Designing a minibinder against a DjlA N-terminal domain protein

Our target is a protein from Myxococcota that contains a co-chaperone DjlA N-terminal domain. The site is a largely helical, hydrophobic surface, bordered by acidic residues and by both ends of the chain.

The target sequence: MNFDPSSLLKNFGAGELRALVETMVLAADADGEFTDDERQQLVASIQGLAKGTEHESALSGEALAKLMASIEQKLASDGRAKRIAIIKDRLVGEGAHQAALGLAIVVTAADGIVRTSERELLFDLAEAFEIDQDTAADMVRQITRG

The starting binder, 93 residues long: MRSEKRLFIAIIFYLALYILSKAGSSDPKEALRLLIKMARIIRENRKIIVEAMKNGGVSPEEIAKALASSDNSEEFKEKLKELVEEKRRERSQ

Structure prediction before any mutation:
Amino acid sequence: MNFDPSSLLKNFGAGELRALVETMVLAADADGEFTDDERQQLVASIQGLAKGTEHESALSGEALAKLMASIEQKLASDGRAKRIAIIKDRLVGEGAHQAALGLAIVVTAADGIVRTSERELLFDLAEAFEIDQDTAADMVRQITRG
Amino acid sequence: MRSEKRLFIAIIFYLALYILSKAGSSDPKEALRLLIKMARIIRENRKIIVEAMKNGGVSPEEIAKALASSDNSEEFKEKLKELVEEKRRERSQ
Repeated sequence: MNFDPSSLLKNFGAGELRALVETMVLAADADGEFTDDERQQLVASIQGLAKGTEHESALSGEALAKLMASIEQKLASDGRAKRIAIIKDRLVGEGAHQAALGLAIVVTAADGIVRTSERELLFDLAEAFEIDQDTAADMVRQITRG
Repeated sequence: MRSEKRLFIAIIFYLALYILSKAGSSDPKEALRLLIKMARIIRENRKIIVEAMKNGGVSPEEIAKALASSDNSEEFKEKLKELVEEKRRERSQ
């Protein structure tokens, strides 16, 4: 089965897509550094995926800019624990929760180092997703070390 | 200051659609296995991925497709070289 991100996008509802974007944003910003250039690059990538699909208008530049602003605003007002609980509710199933944790690990470890604040986020996600600490630690080891 | 991490965010978003689709529909253990494999390839090839995007004209989507279709670093490197060469030819008109 060939990888086709535009086709895969059709498998997700709006709530699931928001949860995915929010998970990636939390992981990328775990040390407090997610720049406007990086946000614009993410937005451009999502718009490229949606082009030619039924989601094109819903994932327009304006819609995505509102999504990114809403994520940042709600994180500031609700706090991280509440946003993680919302992500858990929007991603259906234990498999989706494990995959989301794994993706967050990949994002935090992209430069080869997982910092204390990033590690704290990963274990907050694991706790909220009801993934035991030994399993979460093993995932971190496998993804960062091979 | 973590420019490499932030350059990979778009690639990882494309992969996330694939991984979550697998995890949500039929096979979460296979989804995790694919994630670990792709993370290893990314880690082993960080510099050439960055160079391909910055200097080679290769998009994050193209890199994600190469990652998803590769079983190991050797196969990925071959696909990435082909992408860079294709982009170079497009610029040489």

The binder lays its first helix across the target's Leu20, Met24, Leu42 and Val107. Its second helix runs toward the target's C-terminus, and its third meets Phe3 near the target's N-terminus. Every structure and outcome here comes from computer prediction, with nothing measured at the bench. Each round mutates the baseline, meaning the best design so far.

Round 1. We begin with I9L, which is predicted to improve binding. On the binder's first helix, isoleucine touches the target's Phe34 and Leu42, while leucine reaches Glu38 and Ala110 instead. The two are equal in size, so the benefit may come from shape, or from leucine's greater comfort in a helix. I9L enters the baseline.

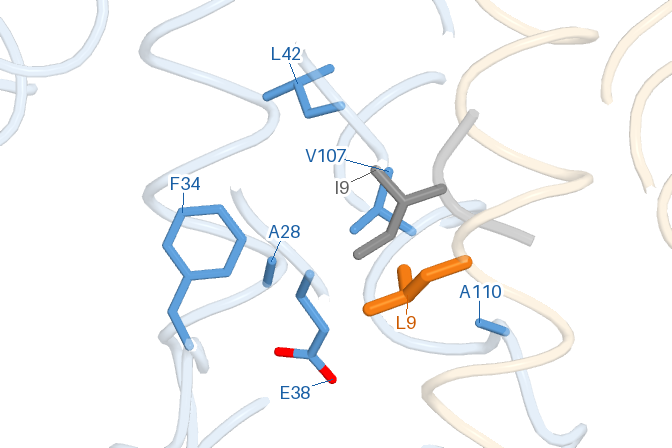
I9L near target Phe34, Glu38, Leu42 and Ala110, with the old side chain gray, the new one orange and target residues blue. These views use one predicted model apiece and draw its polar contacts as dashes; only those that persist from model to model count as bonds in the text.

Round 2. R43A, on the second helix, gives a large predicted loss. The arginine hydrogen-bonds to the backbone of the target's Ile143, Thr144 and Arg145. Alanine's side chain cannot do that, and the complex can no longer be placed reliably. This suggests that arginine anchors the binder at the target's exposed C-terminal carbonyls. We keep it.

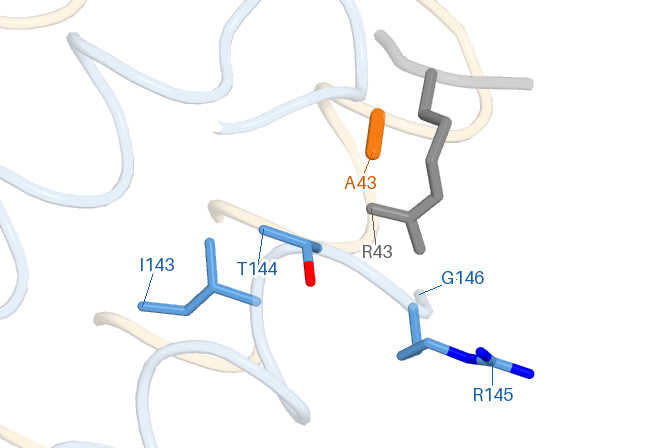
R43A beside target Ile143, Thr144, Arg145 and Gly146.

Round 3. I12L/L20T ranks worse. Leucine at 12 touches the target's Val106 and Val107, just as isoleucine does. Threonine at 20 keeps the target's Phe12 but loses its Leu20 and Leu103. A short, polar side chain plausibly underfills this greasy patch, though either mutation could be responsible. Neither is kept.

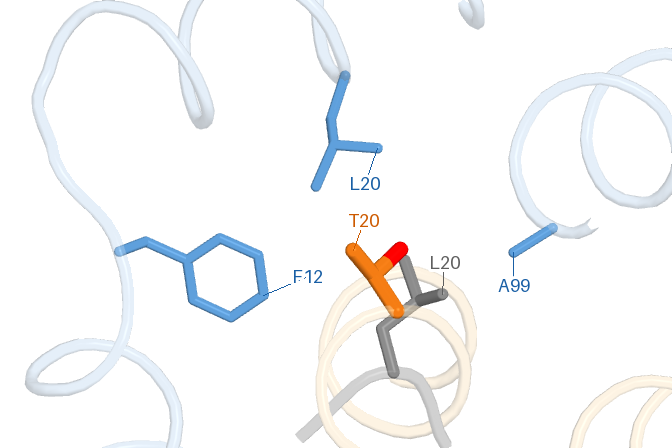
L20T near target Phe12, Leu20 and Ala99, with the old binder overlaid on the new pose.

Round 4. With F13E/S25L, predicted binding is essentially unchanged. Glutamate at 13 retains phenylalanine's contacts with the target's Met24 and Leu42, but loses Gln41. In the loop after the first helix, Ser25 only grazes the target's Asn11, whereas leucine rests against Phe12 and Ala96 and forms a backbone hydrogen bond with the latter. The loop may be offsetting the cost of a charge among hydrophobic residues. The baseline stays.

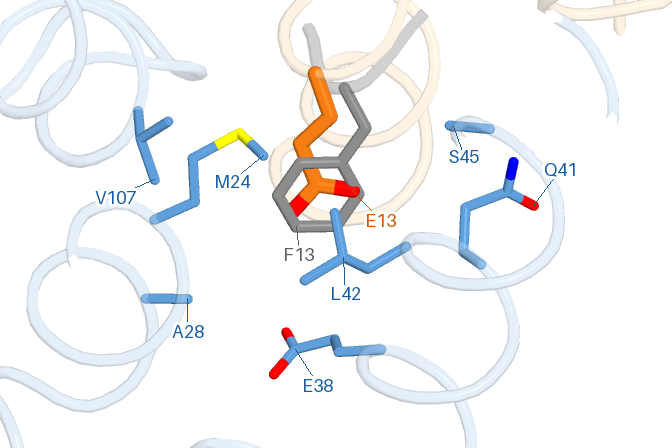
F13E among target Met24, Gln41 and Leu42.

Round 5. K65E, on the third helix, is predicted to impair binding. Lysine and glutamate both lie against the target's Phe3, so the contacts do not explain why reversing the charge costs anything. We stay with lysine.

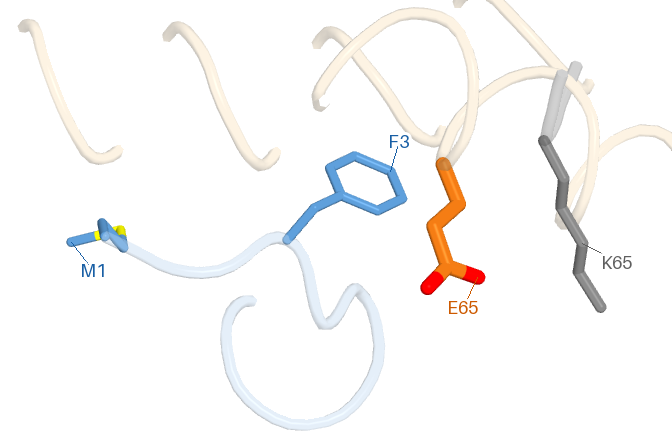
K65E beside target Met1 and Phe3.

Round 6. For R6M/I12V, the result is a predicted loss. Methionine at 6 keeps arginine's contact with the target's Glu38 and adds Gln41, but removes a positive charge beside an acidic residue. The smaller valine at 12 exchanges the target's Val106 for Met24 and Leu103. We cannot separate the two effects, and both mutations are dropped.

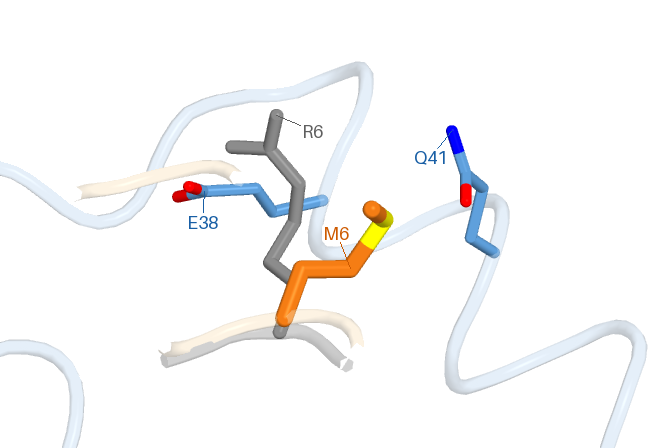
R6M near target Glu38 and Gln41, with the old binder overlaid on the new pose.

Round 7. F13A/R43F ranks far worse. Alanine at 13 gives up the ring's contacts with the target's Met24, Gln41 and Leu42, and only skims the surface. Phenylalanine at 43 touches the target's Gly112 and Thr144, but cannot donate arginine's hydrogen bonds. Given round 2, that alone might account for the drop. The baseline holds.

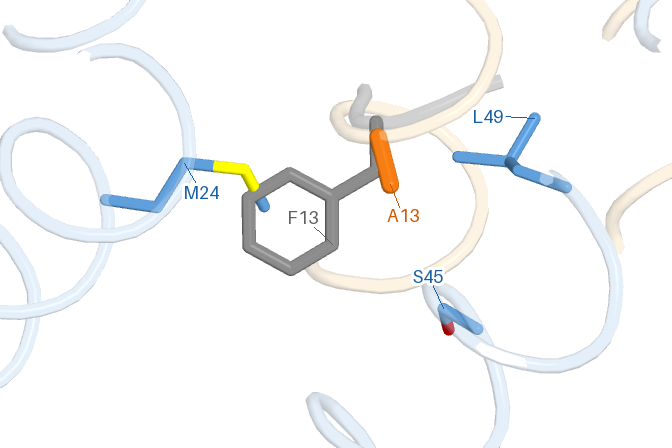
F13A near target Met24, Ser45 and Leu49, with the old binder overlaid on the new pose.

Round 8. L9M/S25L is predicted to impair binding. Methionine at 9 leaves the target's Glu38 and Ala110 for a hydrophobic pocket lined by Met24, Val25, Ala28, Phe34 and Leu42. Leucine at 25 merely brushes the target's Gly95 and Ala96, without the hydrogen bond of round 4. Methionine's wider reach is no guarantee of a better design, and the pair is set aside.

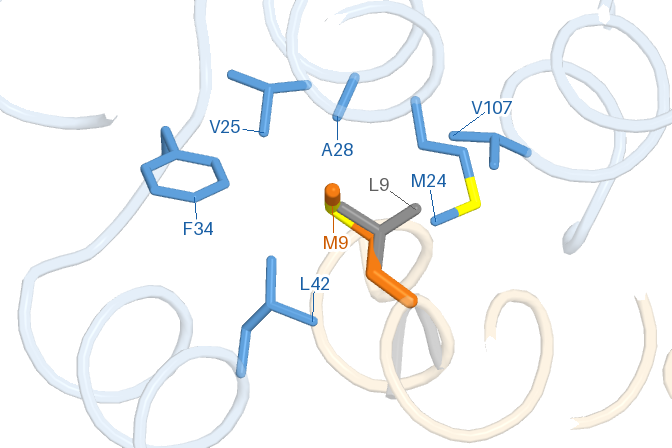
L9M among target Met24, Val25, Ala28, Phe34 and Leu42, with the old binder overlaid on the new pose.

Round 9. A predicted loss follows from Y18Q. This first-helix tyrosine lies against the target's Met1 and Phe3. Glutamine keeps only Phe3, and the binder's Lys65 loses touch with that ring too. A broad aromatic face probably supports the target's N-terminal tail better than a flexible amide does, so tyrosine remains.

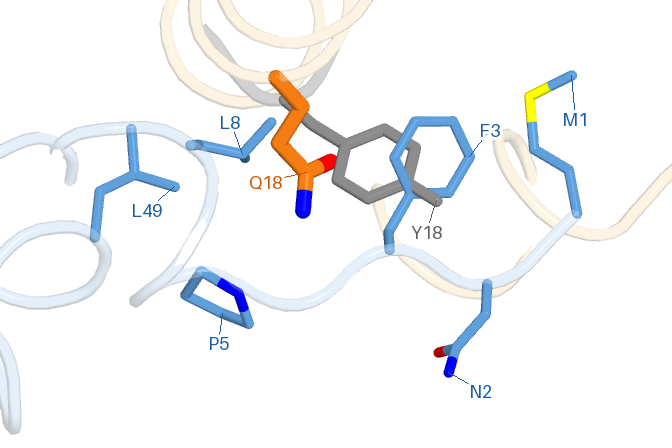
Y18Q beside target Met1 and Phe3.

Round 10. F13H/K22Q ranks worse. Histidine at 13 shifts from the target's Met24, Gln41 and Leu42 toward Ser45 and Leu49. At 22, lysine's faint contact with the target's Met1 gives way to no lasting contact at all. Leaving the Met24 and Leu42 patch, which even glutamate occupies, may be the cost, although histidine is not tested alone. Neither mutation goes forward.

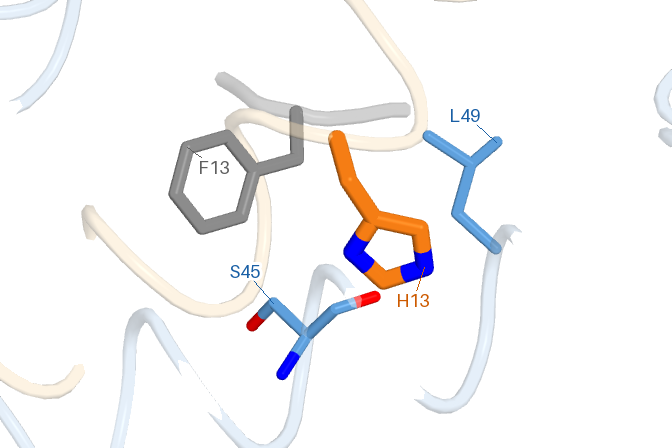
F13H near target Ser45 and Leu49, with the old binder overlaid on the new pose.

Round 11. S25R/A68V brings a predicted gain. Where serine hardly reaches the target, arginine hydrogen-bonds to the backbone of Asn11, lies along Phe12 and forms a salt bridge with Glu16. On the third helix, valine at 68 meets the target's Phe3, where alanine only grazes Met1. The binder's Arg6 also gains a hydrogen bond to the backbone of the target's Gly32. Either mutation could be helping, and both join the baseline.

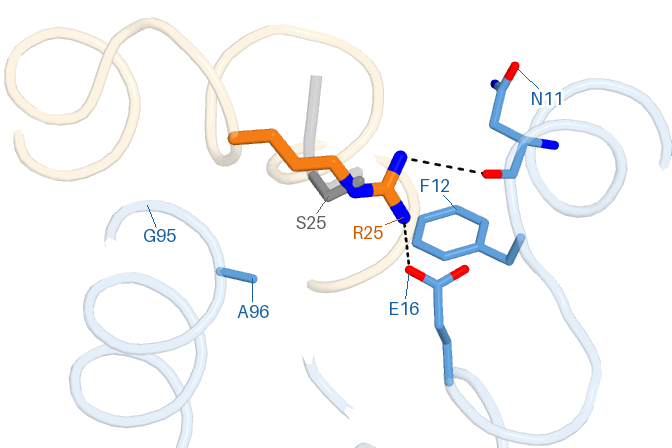
S25R beside target Asn11, Phe12 and Glu16.

Round 12. R6M/F8A ranks far worse. In this baseline, Arg6 forms salt bridges with the target's Asp31 and Glu38 and hydrogen-bonds to the backbone of Ala28 and Gly32. Methionine touches the target's Phe34, Glu38, Gln41 and Leu42, but supplies none of those bonds. Alanine at 8 loses phenylalanine's contact with the target's Ala110. Both losses plausibly count, and we discard the pair.

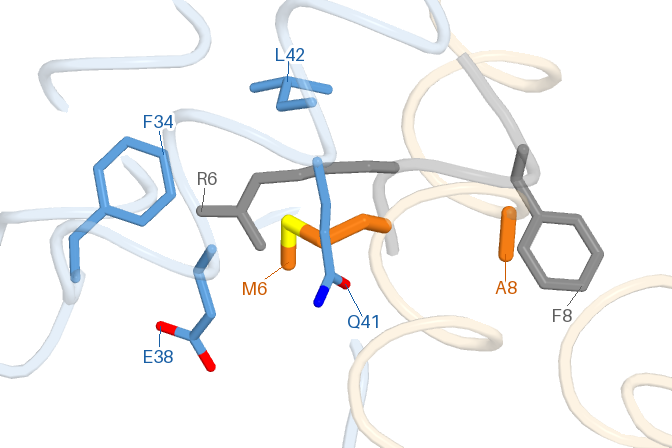
R6M/F8A with target Phe34, Glu38, Gln41 and Leu42, and the old binder overlaid on the new pose.

Round 13. L35I, on the second helix, is predicted to impair binding. Leucine covers the target's Gly102 and Leu103, while isoleucine covers Ala99 and Gly102. The binder's Arg6 and Phe8 also lose contacts. Branching close to the backbone may fit this shallow surface less well, so leucine stays.

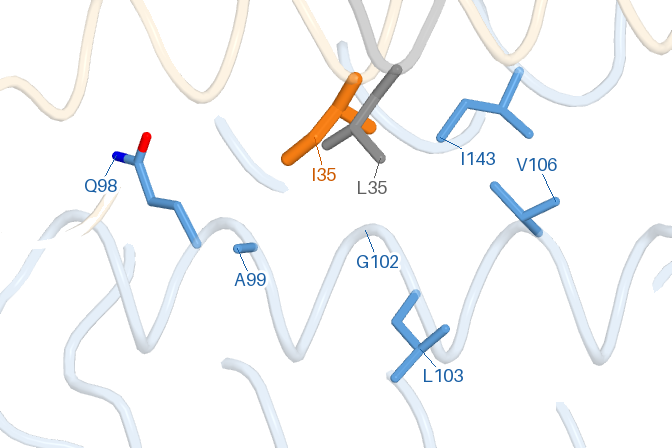
L35I near target Ala99, Gly102 and Leu103.

Round 14. K5N/R46H gives a predicted loss. Lys5, early in the first helix, forms salt bridges with the target's Asp111 and Glu118 and hydrogen-bonds to the backbone of Thr108. Asparagine offers a hydrogen bond to Asp111, but no charge. Histidine at 46 keeps arginine's contact with the target's Asp111 and adds Ala110. Both mutations remove positive charge from an acidic region, a likely cause, and neither is retained.

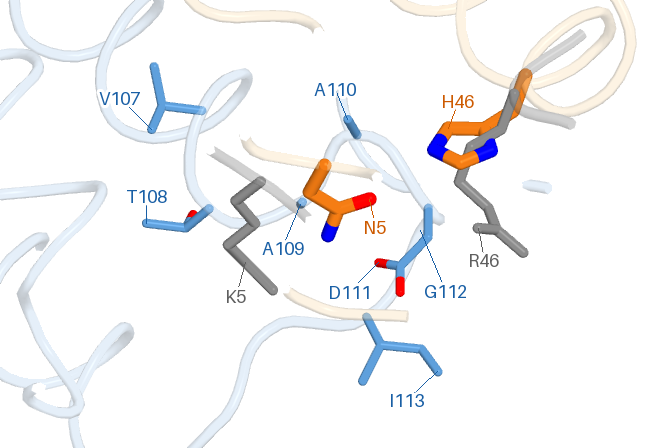
K5N/R46H near target Thr108, Ala110 and Asp111.

Round 15. A10T/I36A ranks worse. Threonine at 10 adds a hydrogen bond to the target's Ser45, which alanine scarcely reaches. Alanine at 36 keeps isoleucine's contacts with the target's Gln142 and Ile143, but loses Gly146, and the binder's Arg6 loses its bond to the target's Gly32. Those losses may outweigh the new bond. The baseline is unchanged.

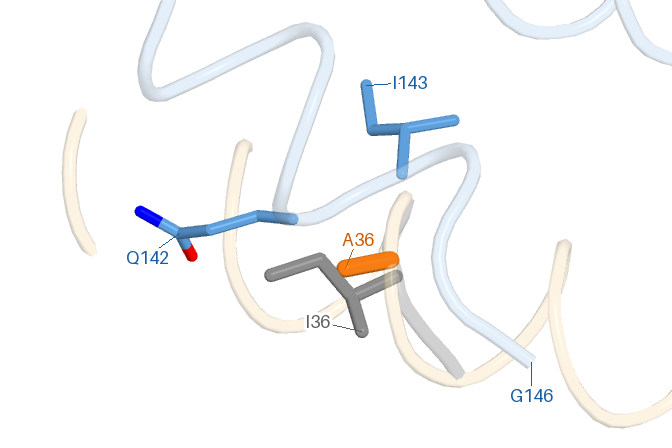
I36A beside target Gln142, Ile143 and Gly146.

Round 16. K5I is predicted to impair binding. Isoleucine touches only the target's Ala110, giving up lysine's salt bridges to Asp111 and Glu118 and its hydrogen bond to Thr108. Because this mutation comes alone, it supports the inference that this acidic pocket prefers a long, positive side chain. We keep lysine.

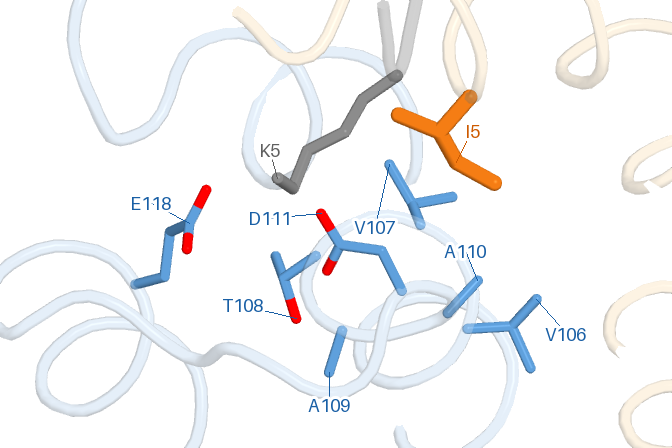
K5I near target Thr108, Ala110, Asp111 and Glu118.

Round 17. K65E/S69T ranks better. Glutamate at 65 settles against the target's Phe3, which lysine only brushes in this baseline. Neither serine nor threonine at 69 makes lasting contact with the target. K65E alone ranks worse in round 5, so the difference may lie in Thr69 or in the mutations adopted since, including nearby Val68. The contacts do not settle this. Both mutations enter the baseline.

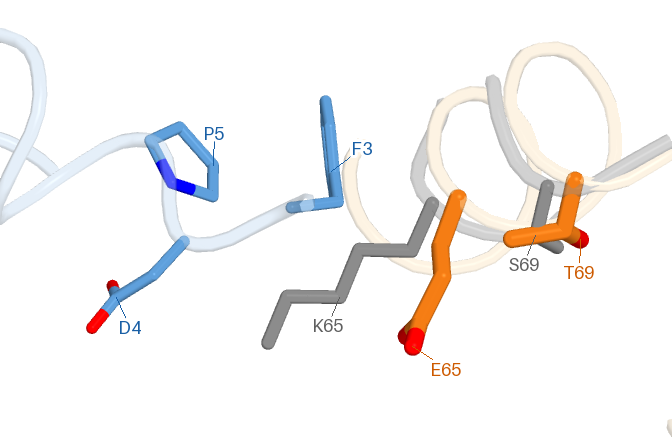
K65E/S69T near target Phe3, Asp4 and Pro5.

Round 18. I12L/R43Y produces a large predicted loss. Leucine at 12 keeps the target's Val106 and Val107, trading Met24 for Leu103. Tyrosine at 43 touches the target's Ala109, Gly112 and Thr144, but makes none of arginine's backbone hydrogen bonds. The binder's Ser3 also loses its bonds to the target's Asp31 and Asp111. Removing Arg43 is the likelier cause, given round 2, and neither mutation is kept.

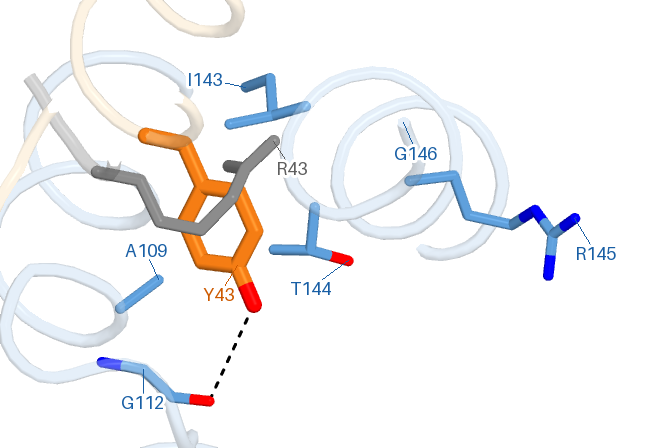
R43Y near target Ala109, Gly112, Thr144 and Arg145.

The best design is therefore the round 17 baseline, carrying I9L/S25R/K65E/A68V/S69T. It ranks far better than the start, and its interface is predicted with confidence.

The final sequence: MRSEKRLFLAIIFYLALYILSKAGRSDPKEALRLLIKMARIIRENRKIIVEAMKNGGVSPEEIAEALVTSDNSEEFKEKLKELVEEKRRERSQ

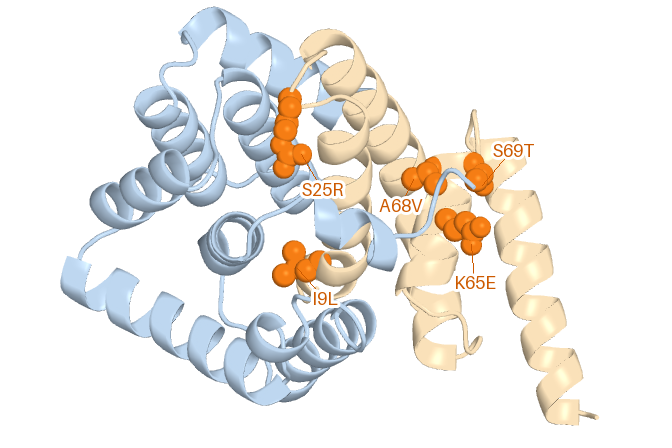
The final complex, with the target pale blue, the binder pale orange and side chains that differ from the start as orange spheres.

So what does this target want from a binder? The predictions favor a hydrophobic center with positive side chains around its edge. Most clearly, they favor arginine at binder position 43, bonding to the target's C-terminal backbone, and lysine at 5, facing the target's Asp31, Asp111 and Glu118. Arginine also looks suitable at 6, by the target's Asp31, and at 25, by its Glu16, although the evidence there comes from paired mutations.

For the hydrophobic contacts, the predictions favor leucine at binder positions 9 and 35, and tyrosine at 18 against the target's Phe3, which Glu65 and Val68 also touch. With less certainty, they support keeping the binder's Phe8, Ile12, Phe13, Leu20 and Ile36. They argue against stripping positive charge from the edge, shrinking the hydrophobic side chains, or replacing Arg43 with alanine or an aromatic ring. Even leucine and isoleucine are not interchangeable in these models, so shape deserves as much attention as chemistry.